The starting design was a 92-residue helical minibinder, modeled with its second and third helices lying against the strands and loops of a membrane-anchored ubiquitin-fold protein from Rosoideae. All structures and binding effects here were predicted by computation, and none was measured.

Target sequence: MAGVQDQLEIKFRLSDGSDIGPKSFPAATSVSTLKESILAQWPKDKENGPRTVKDVKLISAGKILENNRTVGECRSPICDVPTTMHVVVQPPSSEKEKKMTSEPKQNKCVCVIL

Starting binder: SRKERIIELIREFYRLIERYWRRAKNKRQRKVLSSFLEIFEEMLEAIENNEDLDDEDMEIIILALASRMASYDPEYFEDFFEEFIEILRRNQ

The predicted pose of the binder on its target:
């Protein structure tokens, strides 16, 4: 049975420590499809859920997974199967800018040039 | 070297997260912090195995986690976020 050897069991760990899954996916499944499954299964009792695939980052083995790659391509050769993928919901860009713009005063010519 | 700086940065974040994990007042706070500890442990393991970590990807991960902490429990994590930004500032 071709489908049996191509299945990967994945548990999605949310940033609050809860999980979605575990759920089996064919190794040919794209990362963007994983993100769509996460959106569809997002617990309704949790706030600040992702609105689109673009808001979701998946982290496996310390690396962000690219949307156009497959689950099998992202798997470590030594570990065989990523059993846990961490889900991070990216905040909107304008909120991120507000939070992160309290920089030290770096008035080295920036105002002078412009 | 650049790799050594990245390792030190990740270790500083790990110790910051661990300190707040130890002081967590409830299971919810502890679970949030544990999830981040797992990610930082995985990044350190990748570096130890001589995998190249993209600096841009690491920055995106770090900032996304900090922002998520701030929106999840802003009163508890506000001091954490300020310490987090200071670590980033010192290592620029």
């Amino acid at each position: 049975m071709a489908g049996v050897q191509d299945q990967l069991e994945i548990k999605f760990r949310l940033s609050d420590g809860s999980d979605i899954g575990p759920k089996s996916f064919p190794a040919a499944t794209s990362v963007s499809t994983l993100k769509e499954s996460i959106l569809a299964q997002w617990p309704k009792d949790k706030e600040n859920g992702p609105r689109t695939v673009k808001d979701v980052k998946l982290i496996s083995a310390g690396k962000i997974l690219e949307n156009n790659r497959t689950v099998g391509e992202c798997r470590s050769p030594i570990c065989d199967v990523p059993t846990t993928m961490h889900v991070v919901v990216q905040p909107p860009s304008s909120e991120k800018e507000k939070k992160m713009t309290s920089e030290p005063k770096q008035n080295k010519c920036v105002c002078v040039i412009l | 070297s650049r790799k050594e700086r990245i390792i030190e940065l990740i270790r500083e974040f790990y110790r910051l997260i661990e300190r707040y994990w130890r002081r967590a007042k409830n299971k919810r706070q502890r679970k949030v912090l544990s999830s981040f500890l797992e990610i930082f442990e995985e990044m350190l393991e990748a570096i130890e195995n001589n995998e190249d970590l993209d600096d841009e990807d690491m920055e995106i991960i770090i900032l996304a986690l900090a922002s998520r902490m701030a929106s999840y429990d802003p009163e508890y994590f506000e001091d954490f976020f300020e310490e987090f930004i200071e670590i980033l500032r010192r290592n620029q």

On binder helix 2, V32 and F36 rested on target D16 and S15, and I39 covered target I59 and H86. Binder E38 formed a salt bridge with target R13, and E42 hydrogen-bonded to target H86. On helix 3, D57, I60 and I61 gathered around target I64, L65 met target V88, and R68 hydrogen-bonded to target S15 and N48. Below, residues belong to the binder unless marked as the target's.

## Round 1

Following R28->K/D57->N/R89->K, the complex was predicted to be less stable. Neither arginine had held a steady target contact, whereas D57 had rested on target I64. Losing its charge may have mattered, but the variant could not be placed reliably, leaving the cause open. The starting design remained the running best.

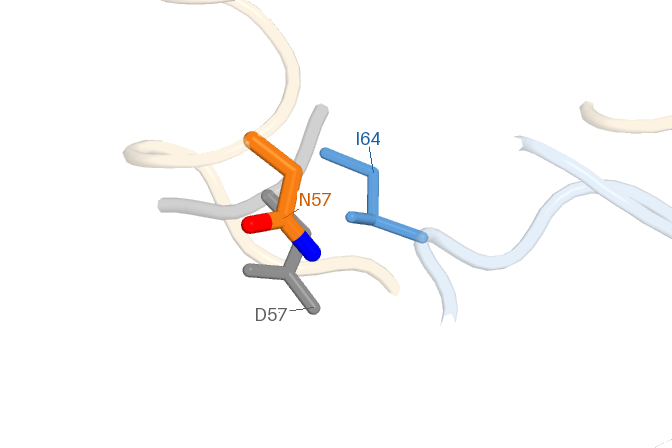
D57->N beside target I64, with the old side chain gray, the new one orange and the target blue. These views use one predicted model apiece and draw its polar contacts as dashes; only those that persist from model to model count as bonds in the text.

## Round 2

The next model carried E42->K/A46->R/L65->P, which appeared to impair binding and was dropped. No dependable pose emerged. Lysine reversed the charge beside target H86, and arginine added bulk near target A61. Proline, which lacks a backbone amide hydrogen, could have distorted helix 3 where L65 had met target V88.

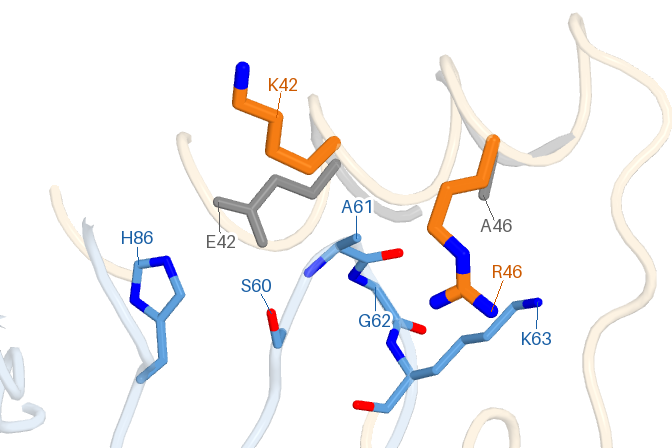
E42->K/A46->R laid onto the earlier pose, near target A61, G62 and H86.

## Round 3

Against the running best, E42->Q/A64->D/I85->V was expected to bind more weakly and was set aside. Its placement was uncertain. Aspartate put a charge near hydrophobic target V88, plausibly at a cost in desolvation, while glutamine neutralized the partner of target H86. I85, on helix 4, had made no steady target contact.

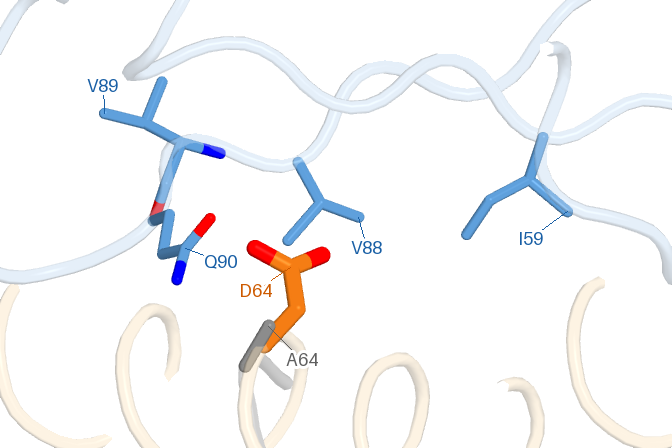
A64->D laid onto the earlier pose, near target I59, V88, V89 and Q90.

## Round 4

The E38->D/I60->D/Y72->F change helped predicted binding and became the running best. The pose shifted. Where I60 had rested on target I64, D60 lay against target K57 and made a backbone hydrogen bond to target Q90, while D57 gained a salt bridge with target K57. Placing acids around this lysine may have outweighed the losses: the shorter D38 gave up the bridge to target R13, and loop residue F72 lost steady contact with target D16.

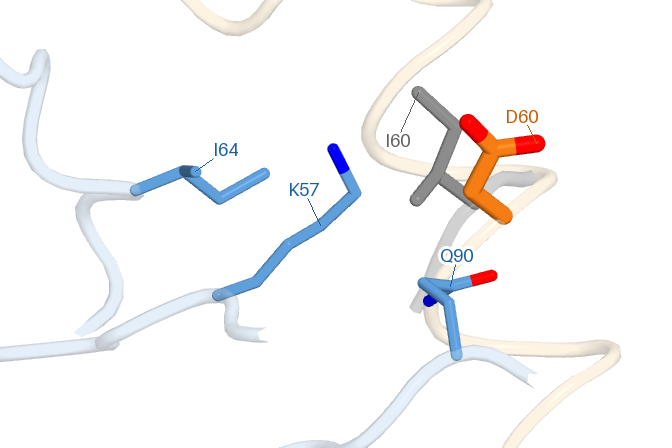
I60->D among target K57, I64 and Q90.

## Round 5

Applied to this binder, E42->M/A64->H/R68->N was predicted to be highly detrimental and was rejected. No reliable pose was found. Methionine could not reproduce the hydrogen bonds of E42 to target H86 and the target G62 backbone, and histidine may have crowded target V88 through Q90. R68 had by then only grazed target S15 and D16.

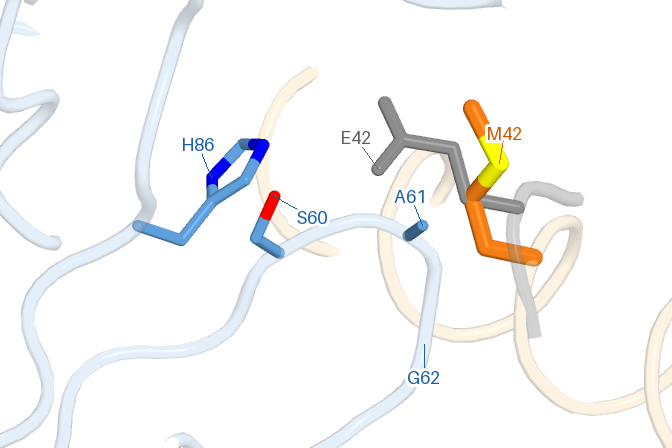
E42->M near target A61, G62 and H86.

## Round 6

Following L63->Y/R68->S, the modeled complex was about equally stable, so the running best stood. In a shifted pose, Y63 found no steady partner where leucine had brushed target L114. S68, like the arginine, only skimmed target S15, although F72 regained target D16. Both replacements apparently altered only marginal contacts.

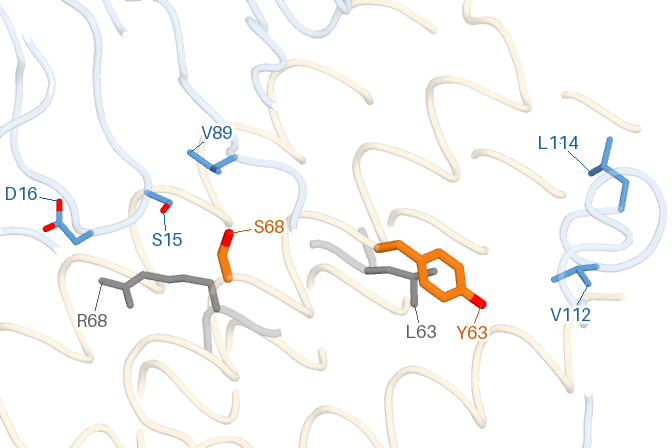
L63->Y/R68->S with target S15, D16, V89 and L114.

## Round 7

Modeled next was I39->K/R68->Q, which appeared to impair binding severely and was discarded. I39 had packed against target H86, and burying a lysine there would probably be costly. Without a trustworthy pose, however, its effect could not be separated from that of glutamine near target S15 and D16.

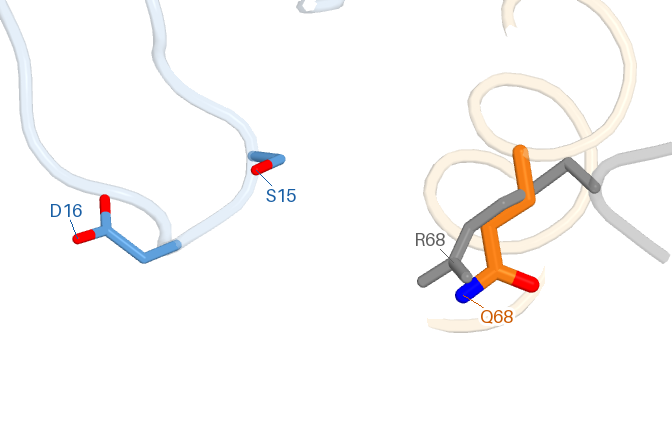
R68->Q beside target S15 and D16.

## Round 8

The K31->R/R68->H variant and the running best were predicted to bind about equally, and neither replacement was kept. As the pose shifted, R31 on helix 2 retained the lysine's contact with target G17 and added a hydrogen bond to its backbone. H68 turned a glancing contact with target S15 into a hydrogen bond. Such bonds compete with water, which may explain the lack of gain.

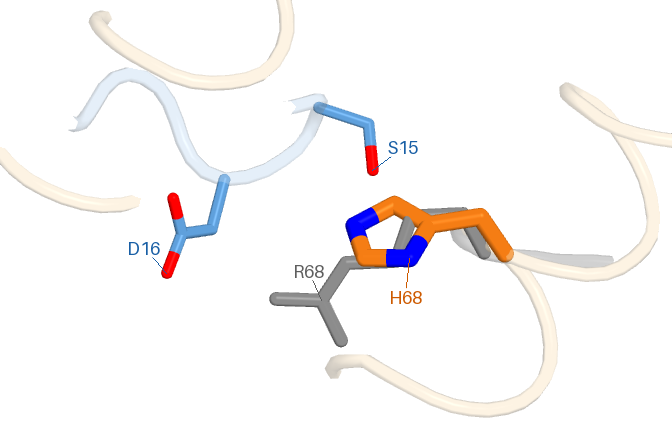
R68->H beside target S15 and D16.

## Round 9

The M58->Y/I61->V/L63->Y change helped computed binding and was carried forward. All three replacements lay on helix 3. M58 had scarcely reached target I64, but Y58 packed against it and hydrogen-bonded to the backbone of target G62 and I64. The smaller V61 exchanged target I59 for target V88. In the shifted pose, Y63 lay against target P91, K96 and K99 and bonded to the backbone of target E95 and K96, while D60 gained a salt bridge with target K96.

Tyrosine offers both a packing surface and a hydroxyl, which suits a surface with exposed backbone. Yet Y63 had found no partner in round 6, suggesting that its contacts depended on the accompanying replacements.

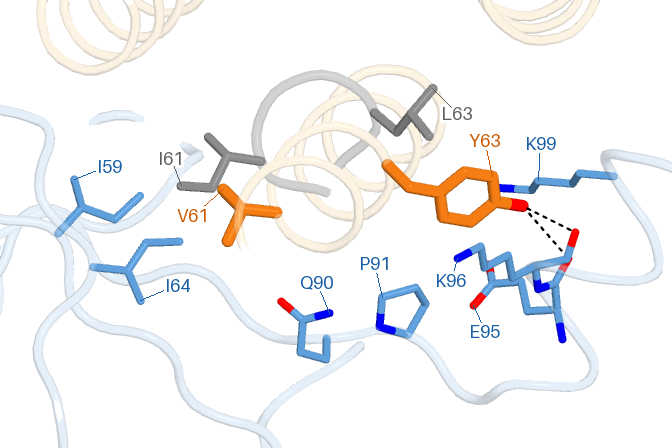
I61->V/L63->Y with target I59, I64, P91, E95, K96 and K99.

## Round 10

In this binder, S35->T/I39->L was predicted to be beneficial, and both replacements were retained. S35 had only brushed target R13, whereas threonine, with its extra methyl group, packed against target R13 and G17. L39 kept target H86 and recovered target I59, a contact lost in round 4. Together they seemed to fit helix 2 more closely to the strands.

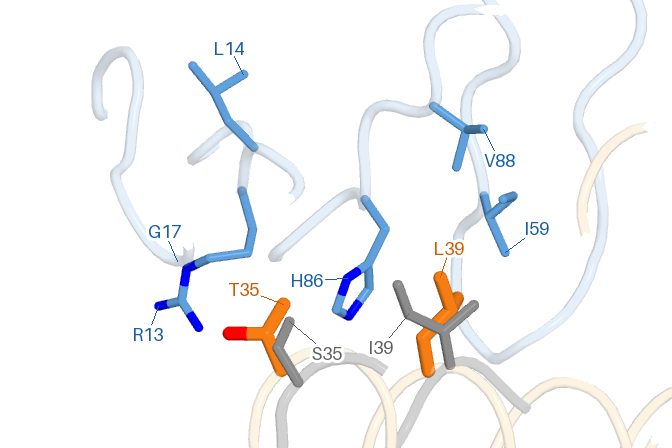
S35->T/I39->L against target R13, G17, I59 and H86.

## Round 11

Following F36->T/N50->Q, the complex was predicted to be far less stable, and the running best was unchanged. The binder adopted a different pose, in which T36 lacked the phenylalanine's contact with target S15. In the loop, N50 had grazed target K63, while Q50 bonded to the backbone of target I64. The aromatic ring may have helped seat helix 2 in a way that a new hydrogen bond could not replace.

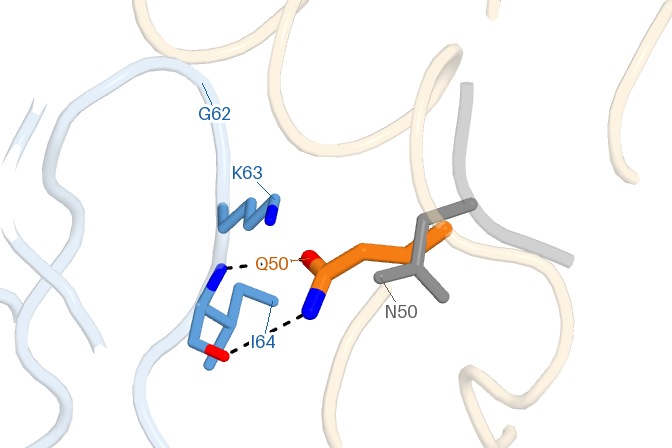
N50->Q near target G62, K63 and I64, with the old binder laid onto the new pose.

## Round 12

When V32->I/F84->W was modeled, it appeared to enhance binding and became the running best. I32 rested on target D16 as valine had, and position 84 on helix 4 still had no steady target contact. Elsewhere, T35, D57 and S67 gained packing against target S15, I64 and P91, respectively, while Y58 lost its bond to target I64 and V61 lost some packing. These mixed changes did not clearly explain the gain.

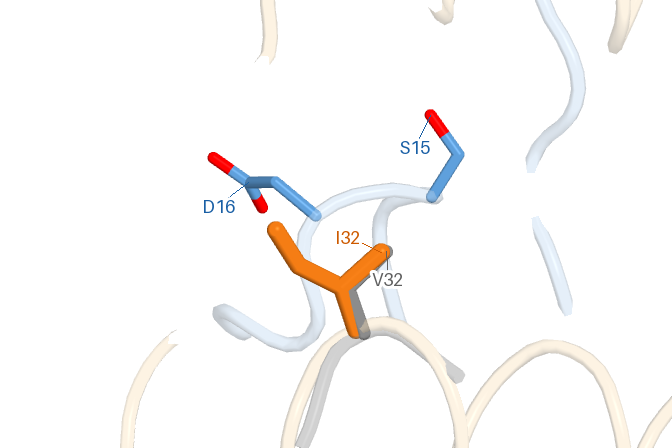
V32->I beside target S15 and D16.

## Round 13

Compared with the running best, D38->L/R68->L/F72->Y was expected to bind far more weakly and was rejected. L38 lost the aspartate's slight contact with target H86, and L68 lost the hydrogen bond that R68 now made to the target N48 backbone. Y72 added a bond to target S15, but T35 lost its packing on target S15 and G17. A loosening of helix 2 may have contributed.

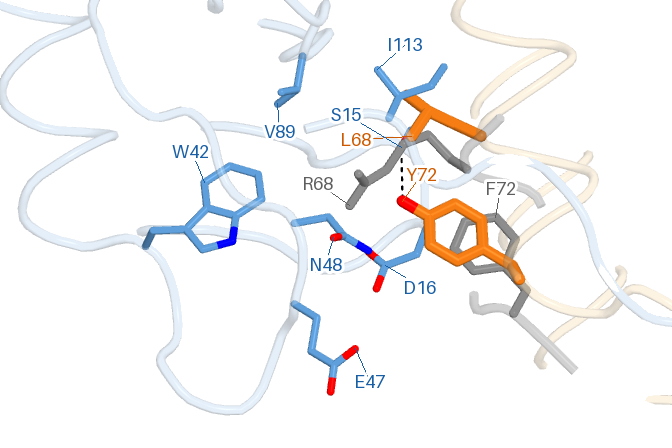
R68->L/F72->Y near target S15, D16, N48 and V89.

## Round 14

The R28->L/I32->S/R68->K change hurt predicted binding and was not kept. Position 28 still had no steady partner, and K68 lay against target S15 instead of bonding to target N48. S32 still touched target D16, but with less nonpolar surface than isoleucine. Packing seemed poorer overall, as T35 lost target G17 and S67 lost target P91.

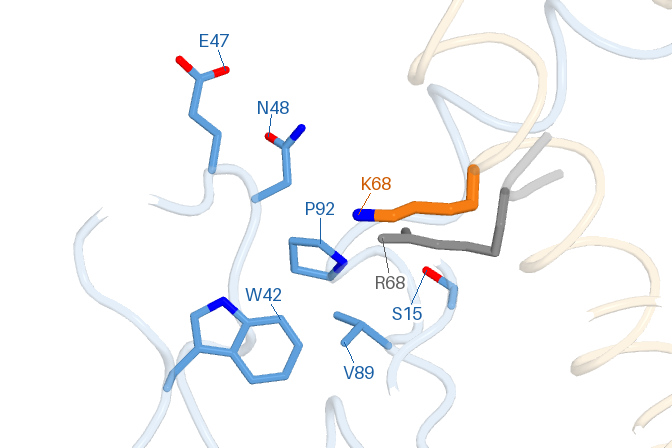
R68->K near target S15, N48 and V89.

## Round 15

Applied to the running best, R68->S/F81->R was predicted to be beneficial and was adopted. S68 surrendered the bond to target N48 and only skimmed target S15, while D57 lost target I64. On helix 4, neither F81 nor R81 made steady contact with the target. The contacts did not explain the improvement, though they suggested that R68 was dispensable.

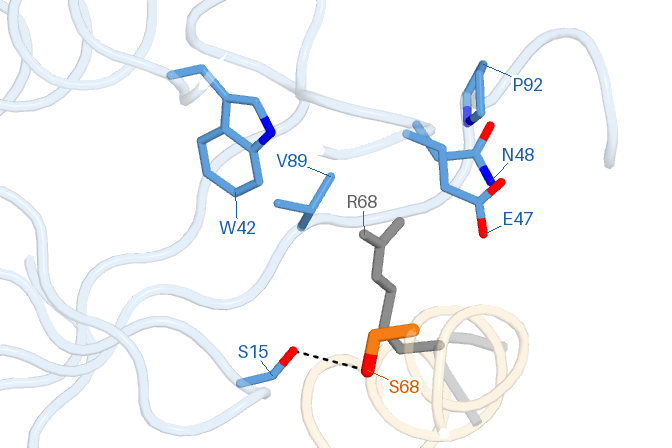
R68->S near target S15, N48 and V89.

## Round 16

Following I32->R/A64->L, the modeled complex was far less stable, and the variant was discarded. R32 stayed on target D16. Alanine had packed against target Q90, and leucine also reached target K57, I64 and V88. However, the pose shifted, F36 lost target S15, and Y58 lost its hold on target G62 and I64. The larger side chain at 64 may have pushed the binder out of place, although R32 could have shared the blame.

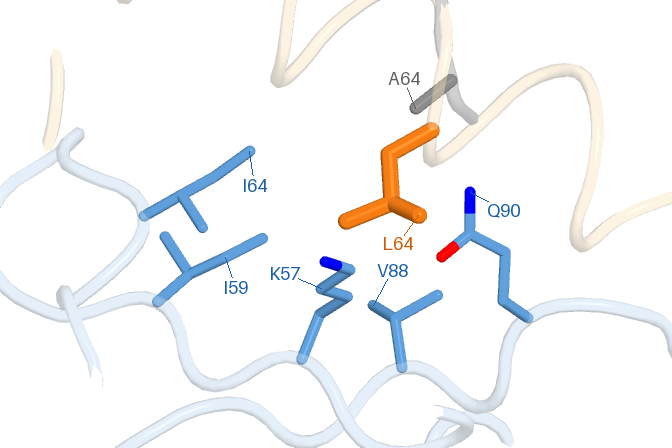
A64->L among target K57, I64, V88 and Q90, with the old binder laid onto the new pose.

## The final design

The overall best was the design from round 15, predicted to bind far better than the start, with a confidently modeled interface.

Final binder: SRKERIIELIREFYRLIERYWRRAKNKRQRKILSTFLDLFEEMLEAIENNEDLDDEDYEDVIYALASSMASFDPEYFEDFREEWIEILRRNQ

It carried V32->I/S35->T/E38->D/I39->L/M58->Y/I60->D/I61->V/L63->Y/R68->S/Y72->F/F81->R/F84->W.

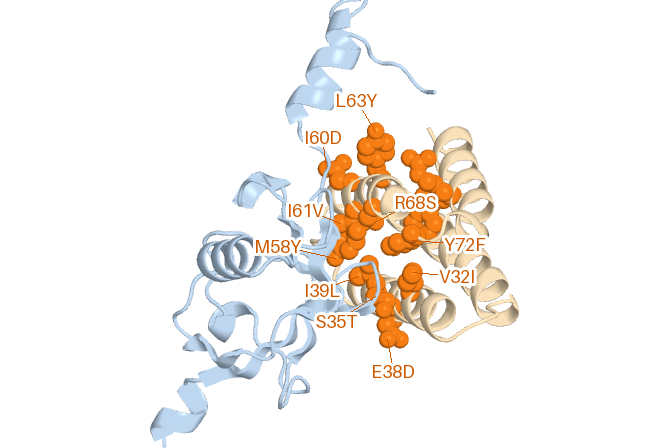
The final complex, with the target pale blue, the binder pale orange and side chains that differ from the start as orange spheres.

Because replacements always came in groups, preferences at single positions remained inferences. On helix 2, the predictions favored closely fitting, uncharged side chains: I32, T35 and aromatic F36 along target R13 through G17, and L39 over target I59 and H86. Glutamate stayed at 42, beside target A61. On helix 3, they favored tyrosine at 58 for target G62 and I64 and at 63 for target K96, aliphatic V61 and L65 over target V88, and a small alanine at 64 against target Q90.

The predictions disfavored variants that replaced E42, lost the F36 ring, or put a polar residue at 32, lysine at 39, bulk or charge at 64, or proline at 65. Added contacts alone did not ensure better predicted binding, particularly when F36 or Y58 lost its place on the target.